# Design review: a minibinder for an alphaproteobacterial ATPase

This site offers a binder little charge to pair with. It consists of loops and a stretch of helix, rich in glycine, proline and other uncharged residues, so the chemical problem is to cover nonpolar surface while accommodating the exposed backbone beside it. The target is an ATPase from Alphaproteobacteria, possibly a single domain of it, and the binder has 80 residues. Nothing here is measured in a lab: every structure and outcome is a computed prediction.

Target sequence: MLCANSALAGVQTASASQIALAFDVELAGPPSDAWKHVVDVAAWWSSEHTYSGQAKNLSLDVRPGGCWCESWAGGGVEHARVLMAIPGKALRLEGGFGPLQGMAVKATMTFTLKPAADPSKSQLHVVYLVNGTAESKLDGLAAPVDGVLSIQFGRLAALK

Starting binder: SKKDEALKKEIAREFNELIKKIRKKGENKDADKLEQGVELTADMAPLGMLGFLKPVAKSLKPKNKKDALAIVDKFLKKVN

This is the structural model for those sequences.
């Protein structure tokens, strides 16, 4: 029996032209501390979901127009660009994070932090919205993308 | 690297063979998912390619899932 389907399972809607994913996780520390974990993307993003195969090549420049970048001797990738950064509260990005990058789709990811009921912890809400065309066939990607992102946010939630 | 490029070509070849078999069974949705997964990850290192193809494989019908995961597992052992 598999009991892995928790509040982390994120598909809200899925069609050929649109997917919406949402995730809720609890993070260690109040929002100011949790923010430091959120923006330290190399510490929690899995090497299995990178172009170079190494998460250590990831970085995030936390300001409008800043890059969630991957750089290595063989090249570089902009996974996403920062649209909004309000420390301790919100991070919004635009990007395809790898597989969606080449699909000519519009994708935004928004992280929202607030205090949890336990004041030593935070609640993180993440929304990933992707719009394309009927030819994008996004409904077939919803489950794989949910699977990838669930792993990443689970790794983020495990940071202490 | 030349090792990574050779490995990516082998991964793609084995998935393309599986895709053909799935299409012969008339299961075009699963074939399309795998084909798209290979295309979308073609520029990644083998580890990244397999990292996305694993959840794609898990989204397939049971027999196709088993066959696709076998390919993923085979090549994950070769990445390191």

Each variant mutates the working design, meaning the best binder so far, and is compared with it.

## The nonpolar patch between loop and helix

With leucine in place of Met44, in the loop joining the binder's helices 2 and 3, the variant is a poorer predicted binder. Methionine lies against the target's Tyr51, Gly98 and Pro99, whereas leucine misses Gly98. The shorter, branched side chain may lack the reach to span this surface.

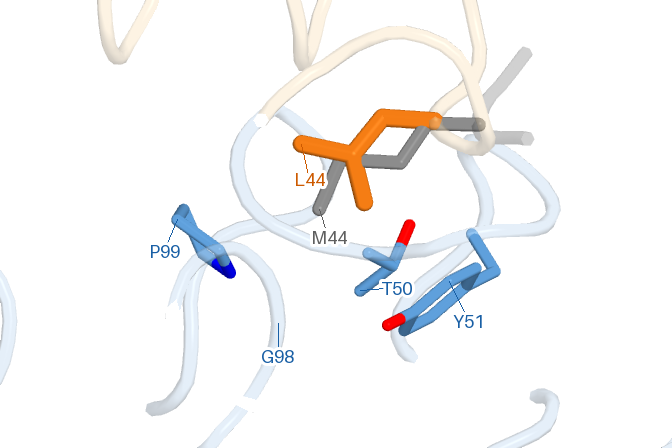
Leucine in place of Met44 near the target's Tyr51, Gly98 and Pro99, with the old side chain gray, the new one orange and target residues blue. These views use one predicted model apiece and draw its polar contacts as dashes; only those that persist from model to model count as bonds in the text.

Leucine in place of Phe52, on helix 3, gives a far poorer predicted binder. The ring bridges the target's Pro99, Leu141, Pro144 and Val148, and leucine retains only Pro99. Hydrophobic character alone seems insufficient to join the target's loop and helix.

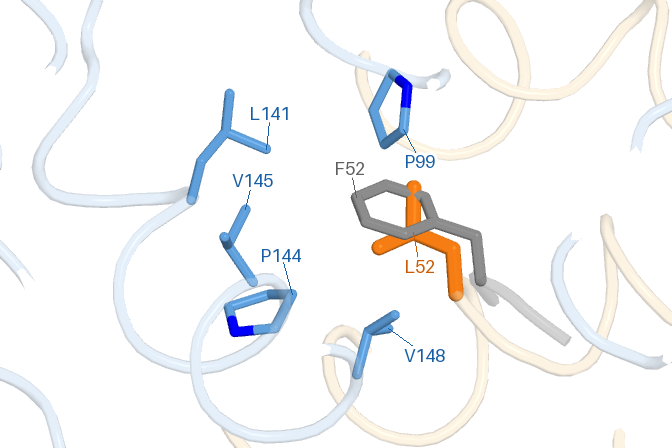
Leucine in place of Phe52, with the target's Pro99, Leu141, Pro144 and Val148.

A variant with phenylalanine in place of Leu40, on helix 2, is also a far poorer predicted binder. Leucine nestles among the target's Pro99, Met103 and Leu141. The mutant cannot be docked with confidence, so crowding by the larger ring is only a guess.

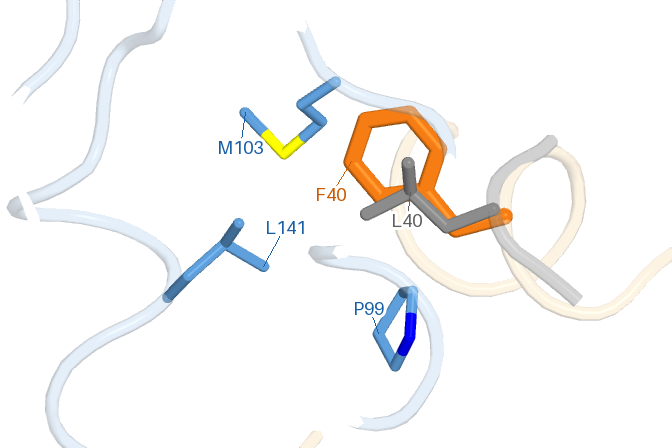
Phenylalanine in place of Leu40, with the target's Pro99, Met103 and Leu141.

Alanine in place of Val56 makes a poorer predicted binder. Both residues touch the target's Pro144, but the binder's nearby Ser59 loses its contact with that proline. Valine's extra methyl groups probably help seat helix 3.

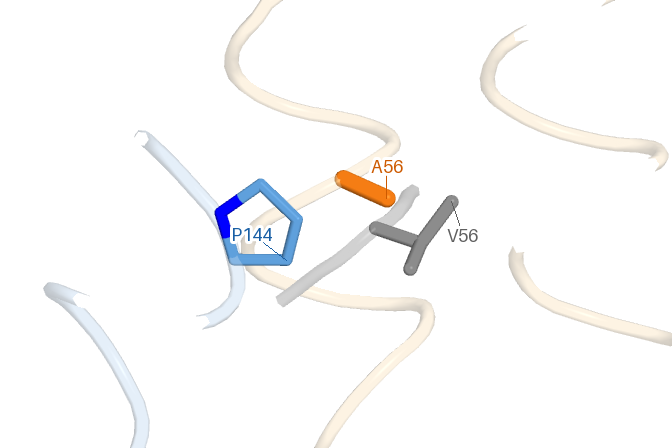
Alanine in place of Val56, with the target's Pro144.

With valine in place of Phe52, the design is a much poorer predicted binder. Valine merely grazes the target's His49, Pro99 and Val148, and the binder's Met44 slips off the target's Gly98. Like leucine, it appears too small for the space the ring fills.

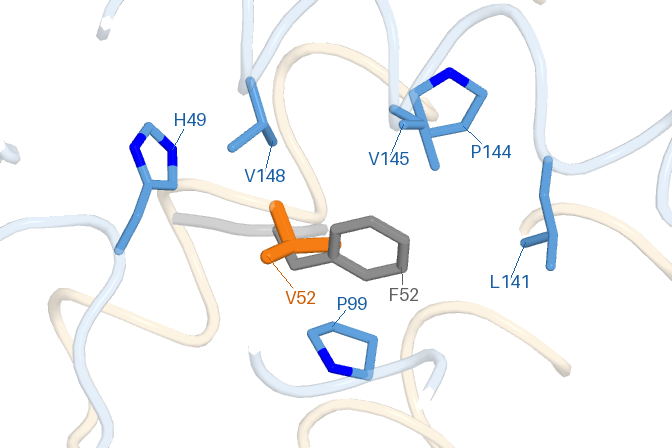
Valine in place of Phe52, with the target's His49, Pro99, Leu141, Pro144 and Val148.

Combining isoleucine in place of Asp43, arginine in place of Gly48 and aspartate in place of Phe52 yields a far poorer predicted binder. Originally, Asp43 brushes the target's Tyr51 and Gly48 brushes its Glu48 and Thr50; the mutant has no reliable placement. Exchanging the ring for a charge on a nonpolar patch is a plausible cause, but the mutations cannot be separated.

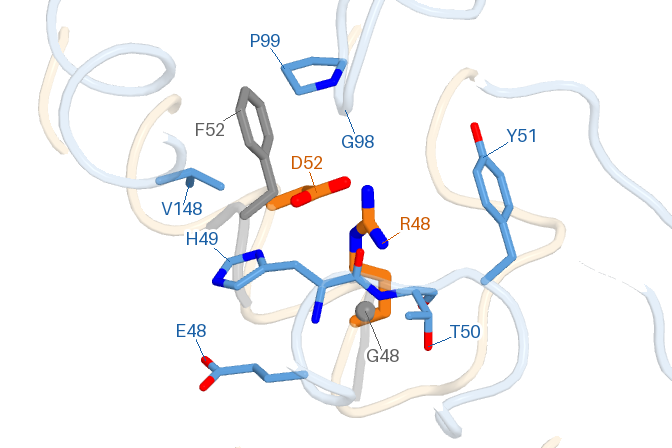
Aspartate in place of Phe52 and arginine in place of Gly48, with the target's Glu48, Thr50, Pro99 and Val148.

## The rim under helix 2

Isoleucine in place of Gln36 produces a far poorer predicted binder. Glutamine hydrogen-bonds to the backbone of the target's Ser136 and rests on its Leu141. Isoleucine cannot form that bond and only skims Leu141, so a short, branched side chain may fit this edge badly.

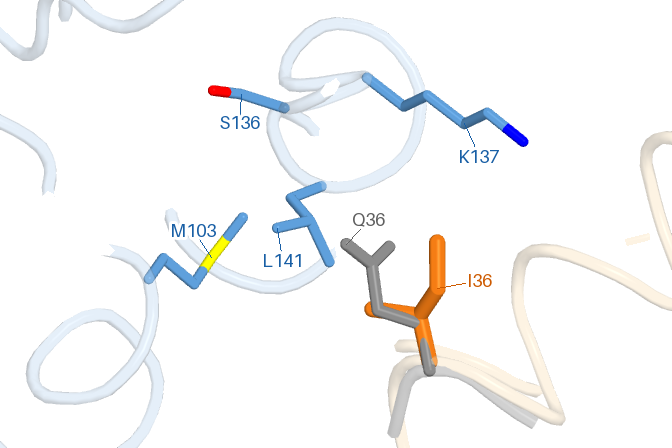
Isoleucine in place of Gln36, with the target's Ser136 and Leu141.

The variant with tyrosine in place of Lys33 is a poorer predicted binder. Tyrosine turns a glancing contact with the target's Gly140 into a firm one, while the binder's Ser59 leaves the target's Pro144. The local gain may come at the expense of fit elsewhere, and the starting sequence remains the working design.

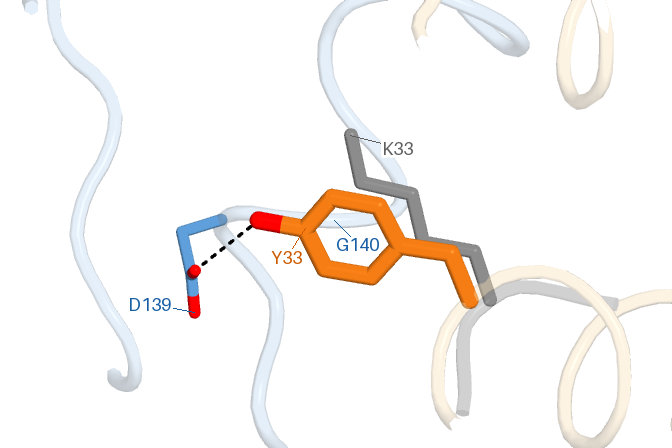
Tyrosine in place of Lys33, with the target's Asp139 and Gly140.

## The connecting loop, helix 3 and the rim

Lysine in place of Ala45, in the binder's loop, gives a better predicted binder and is carried forward. Either residue makes a backbone-to-backbone hydrogen bond with the target's Tyr51 and sits against its Ser52. These unchanged contacts do not explain the gain.

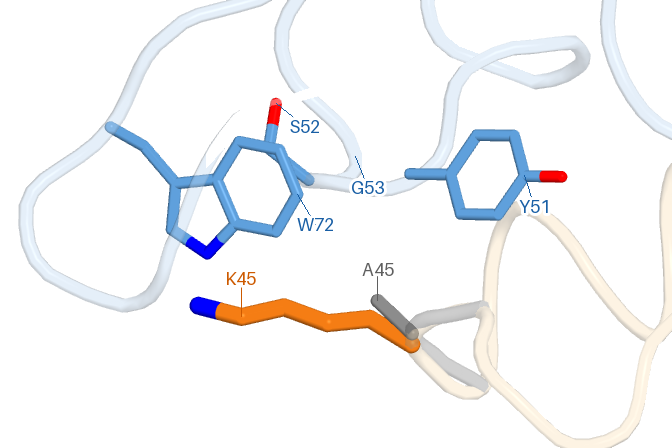
Lysine in place of Ala45, with the target's Tyr51, Ser52 and Trp72.

With valine in place of Pro55, the variant is a better predicted binder and becomes the working design. Proline reaches only the target's Pro144, while valine adds Gly147 and Val148. Broader coverage of the target's helix probably helps, as may restoring a backbone NH within helix 3.

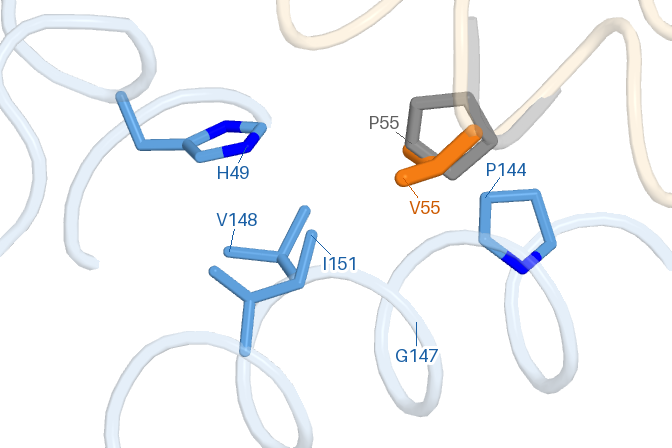
Valine in place of Pro55, with the target's Pro144, Gly147 and Val148.

Isoleucine in place of Met44, lysine in place of Gly51 and tyrosine in place of Val55 together make a far poorer predicted binder. The new lysine forms a salt bridge with the target's Glu48, and the tyrosine trades the target's Val148 for Ile151. However, isoleucine loses the target's Gly98 and Pro99, and the binder's Lys45 loses its backbone bond to the target's Tyr51. The new contacts apparently cannot offset a disturbed loop, though no single mutation can be blamed.

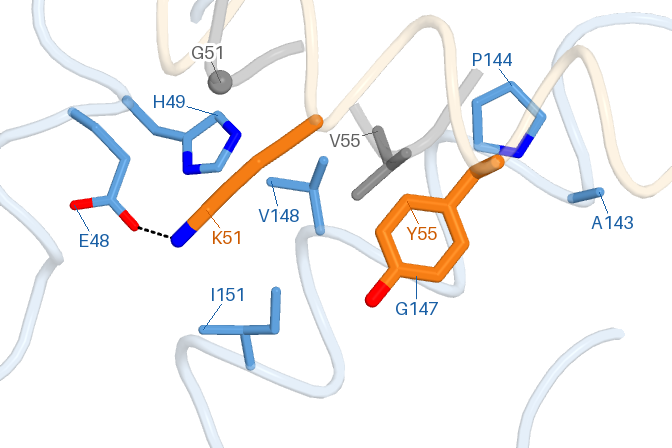
Tyrosine in place of Val55 and lysine in place of Gly51, with the target's Glu48, His49, Pro144 and Ile151.

Lysine in place of Gln36 leaves an about equally good predicted binder and is not adopted. In the working design, glutamine already lacks its bond to the target's Ser136 and simply leans on Leu141, which lysine touches more lightly. Tolerating lysine but not isoleucine suggests a preference for long, flexible, polar side chains, although the two are tested in different backgrounds.

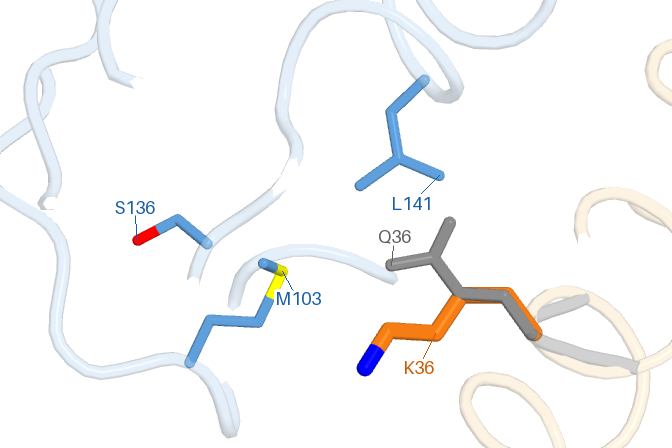
Lysine in place of Gln36, with the target's Met103, Ser136 and Leu141.

A variant combining lysine in place of Gln36, glutamate in place of Val55 and valine in place of Leu60 is a better predicted binder, and all three enter the working design. Lysine grazes the target's Met103 and Leu141, glutamate keeps valine's contacts with Pro144, Gly147 and Val148, and neither residue at binder position 60 steadily touches the target. The lysine makes little difference alone, but the contacts do not reveal where the gain comes from.

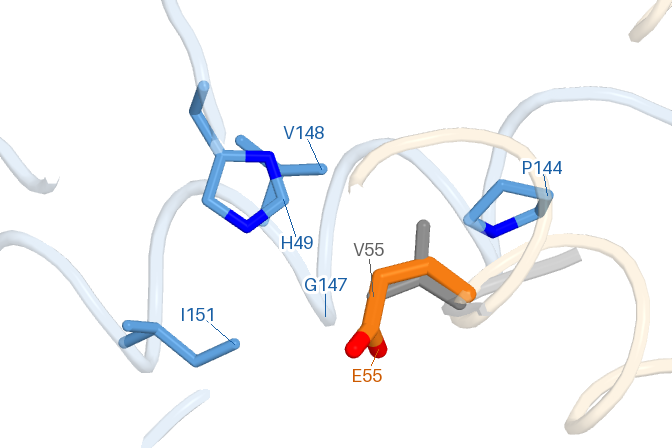
Glutamate in place of Val55, with the target's Pro144, Gly147 and Val148.

## Contacts along the target's loops

Glutamate in place of Lys45 results in a poorer predicted binder. It keeps the backbone bond to the target's Tyr51 and the contact with Ser52, and adds packing against Tyr51, while the binder's Ser59 leaves the target's Pro144. Negative charge may be unwelcome beside a loop that carries the target's Glu48, though no direct repulsion is evident.

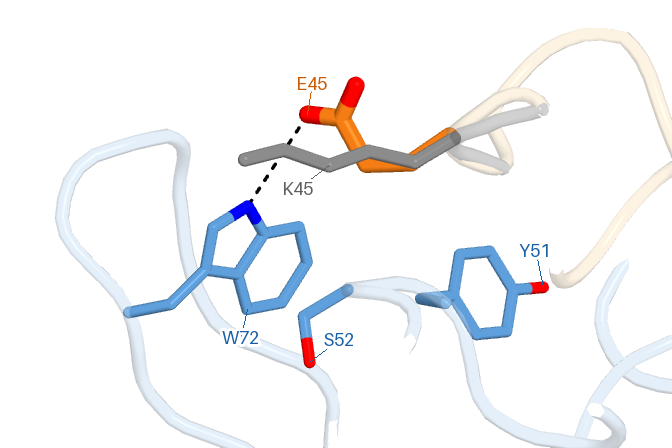
Glutamate in place of Lys45, with the target's Tyr51, Ser52 and Trp72.

With glutamate in place of Leu40, the design is a poorer predicted binder. Of the target's Pro99, Met103 and Leu141, glutamate holds only Pro99. The binder's Lys36 settles onto the other two, apparently without making up the loss. Taken with the phenylalanine result, this suggests a pocket that selects for both size and nonpolar character.

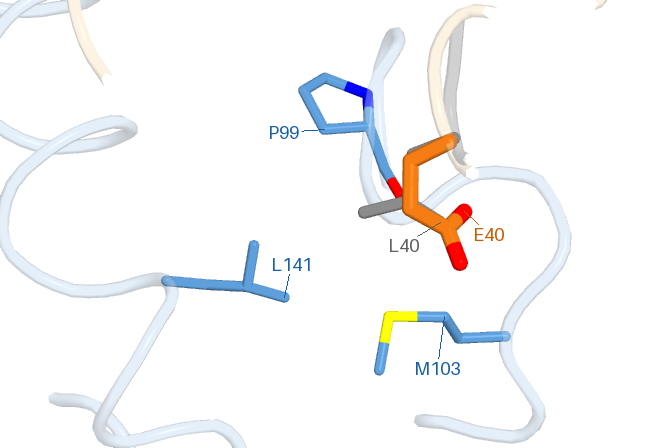
Glutamate in place of Leu40, with the target's Pro99, Met103 and Leu141.

Asparagine in place of Gly48, on helix 3, makes a far poorer predicted binder. Where glycine makes only light contact, asparagine presses on the target's Glu48, His49 and Thr50 and hydrogen-bonds to the Thr50 backbone. Meanwhile the binder's Lys45 loses its bond to the target's Tyr51, and its Leu47 comes away from the target's Ser47 and Gly53. The added side chain seems to wedge the surfaces apart.

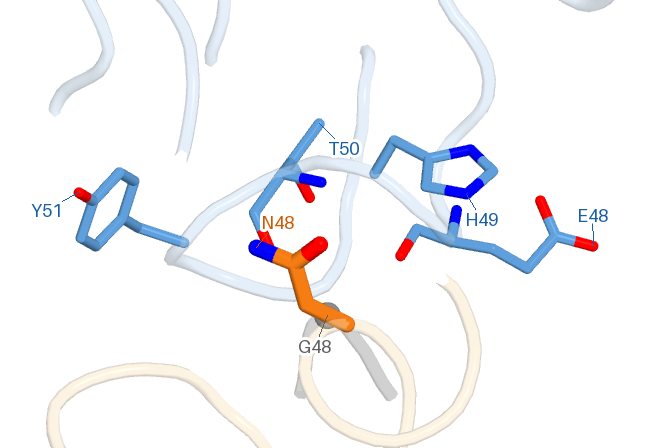
Asparagine in place of Gly48, with the target's Glu48, His49, Thr50 and Tyr51.

Tyrosine in place of Met44 gives a comparable predicted binder, so methionine stays. The ring retains the target's Tyr51 and Gly98 and exchanges Pro99 for Thr50. Reaching Gly98 may be what matters, since the leucine and isoleucine variants both miss it.

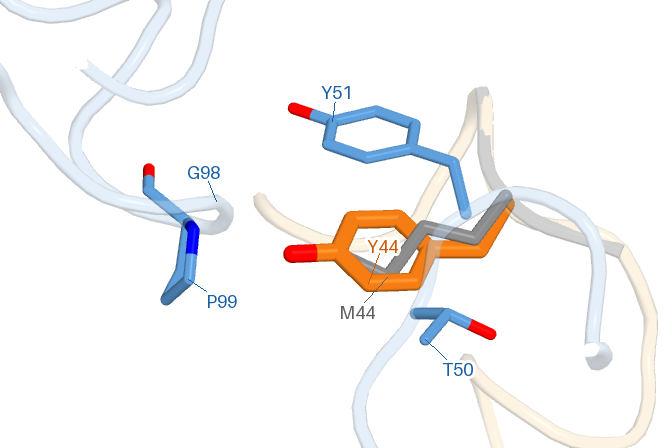
Tyrosine in place of Met44, with the target's Thr50, Tyr51, Gly98 and Pro99.

The variant with glutamate in place of Leu47 is a poorer predicted binder. Leucine covers the target's Ser47, Glu48 and Gly53, whereas glutamate only brushes the last two. Lost packing and like-charge repulsion with the target's Glu48 are both plausible causes.

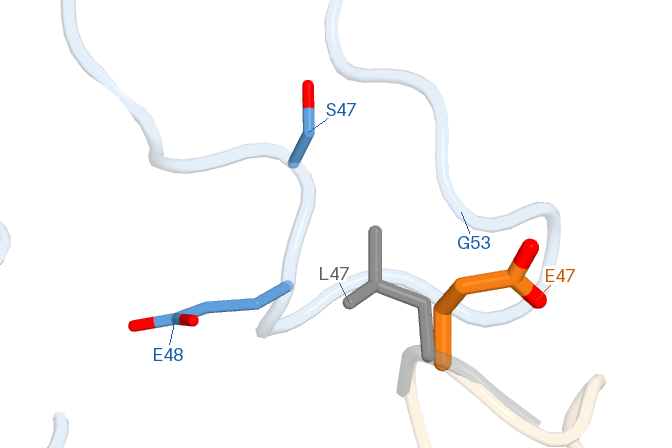
Glutamate in place of Leu47, with the target's Ser47, Glu48 and Gly53.

With glycine in place of Lys45, the design is neither a better nor a poorer predicted binder, and lysine is retained. The contact with the target's Ser52 disappears, but the backbone bond to its Tyr51 survives. Positive charge therefore seems unnecessary here, leaving lysine's earlier advantage over alanine unexplained.

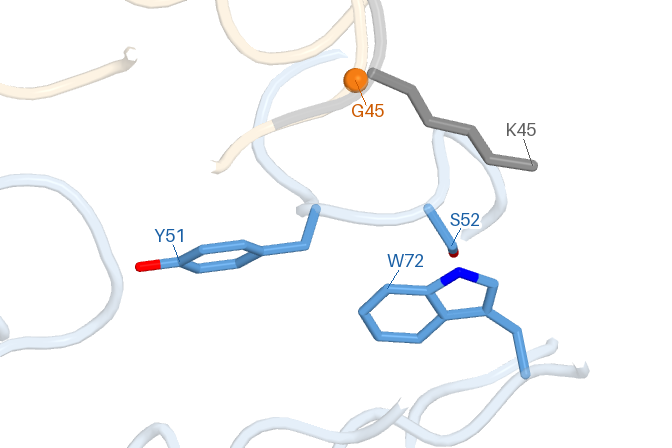
Glycine in place of Lys45, with the target's Tyr51, Ser52 and Trp72.

## The interface as a whole

The best design carries Lys36, Lys45, Glu55 and Val60. It is a far better predicted binder than the start, with a confidently modelled interface.

Final binder: SKKDEALKKEIAREFNELIKKIRKKGENKDADKLEKGVELTADMKPLGMLGFLKEVAKSVKPKNKKDALAIVDKFLKKVN

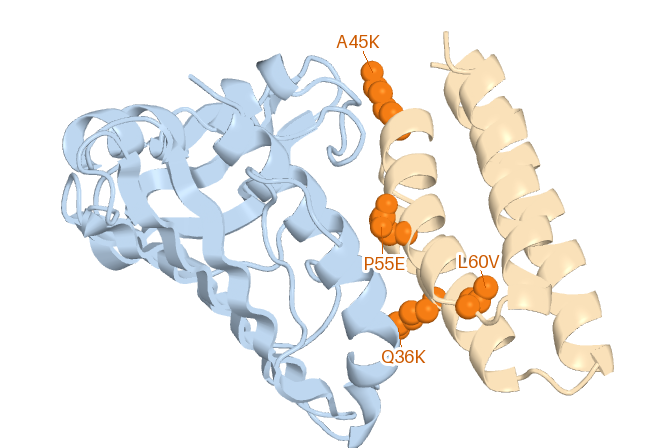
The final complex, with the target pale blue, the binder pale orange and side chains that differ from the start as orange spheres.

The predictions favor a closely fitted nonpolar core. Binder position 52 needs a large ring, with phenylalanine spanning the target's Pro99, Pro144 and Val148. Position 40 suits leucine, and position 44 a long or aromatic side chain that reaches the target's Tyr51 and Gly98. Along the target's helix, valine is preferred to alanine at position 56, and position 55 does well with valine or, alongside other mutations, glutamate.

Against the target's Ser47–Gly53 loop, the predictions favor leucine at binder position 47, glycine at 48, and an intact backbone bond from 45, where lysine or glycine serves. Position 36 accepts glutamine or lysine. They disfavor shrinking Phe52, enlarging Leu40 or Gly48, leucine at 44, isoleucine at 36, tyrosine at 33, and glutamate at 40, 45 or 47. A new hydrogen bond or salt bridge is not expected to pay if it comes with the loss of these existing loop contacts.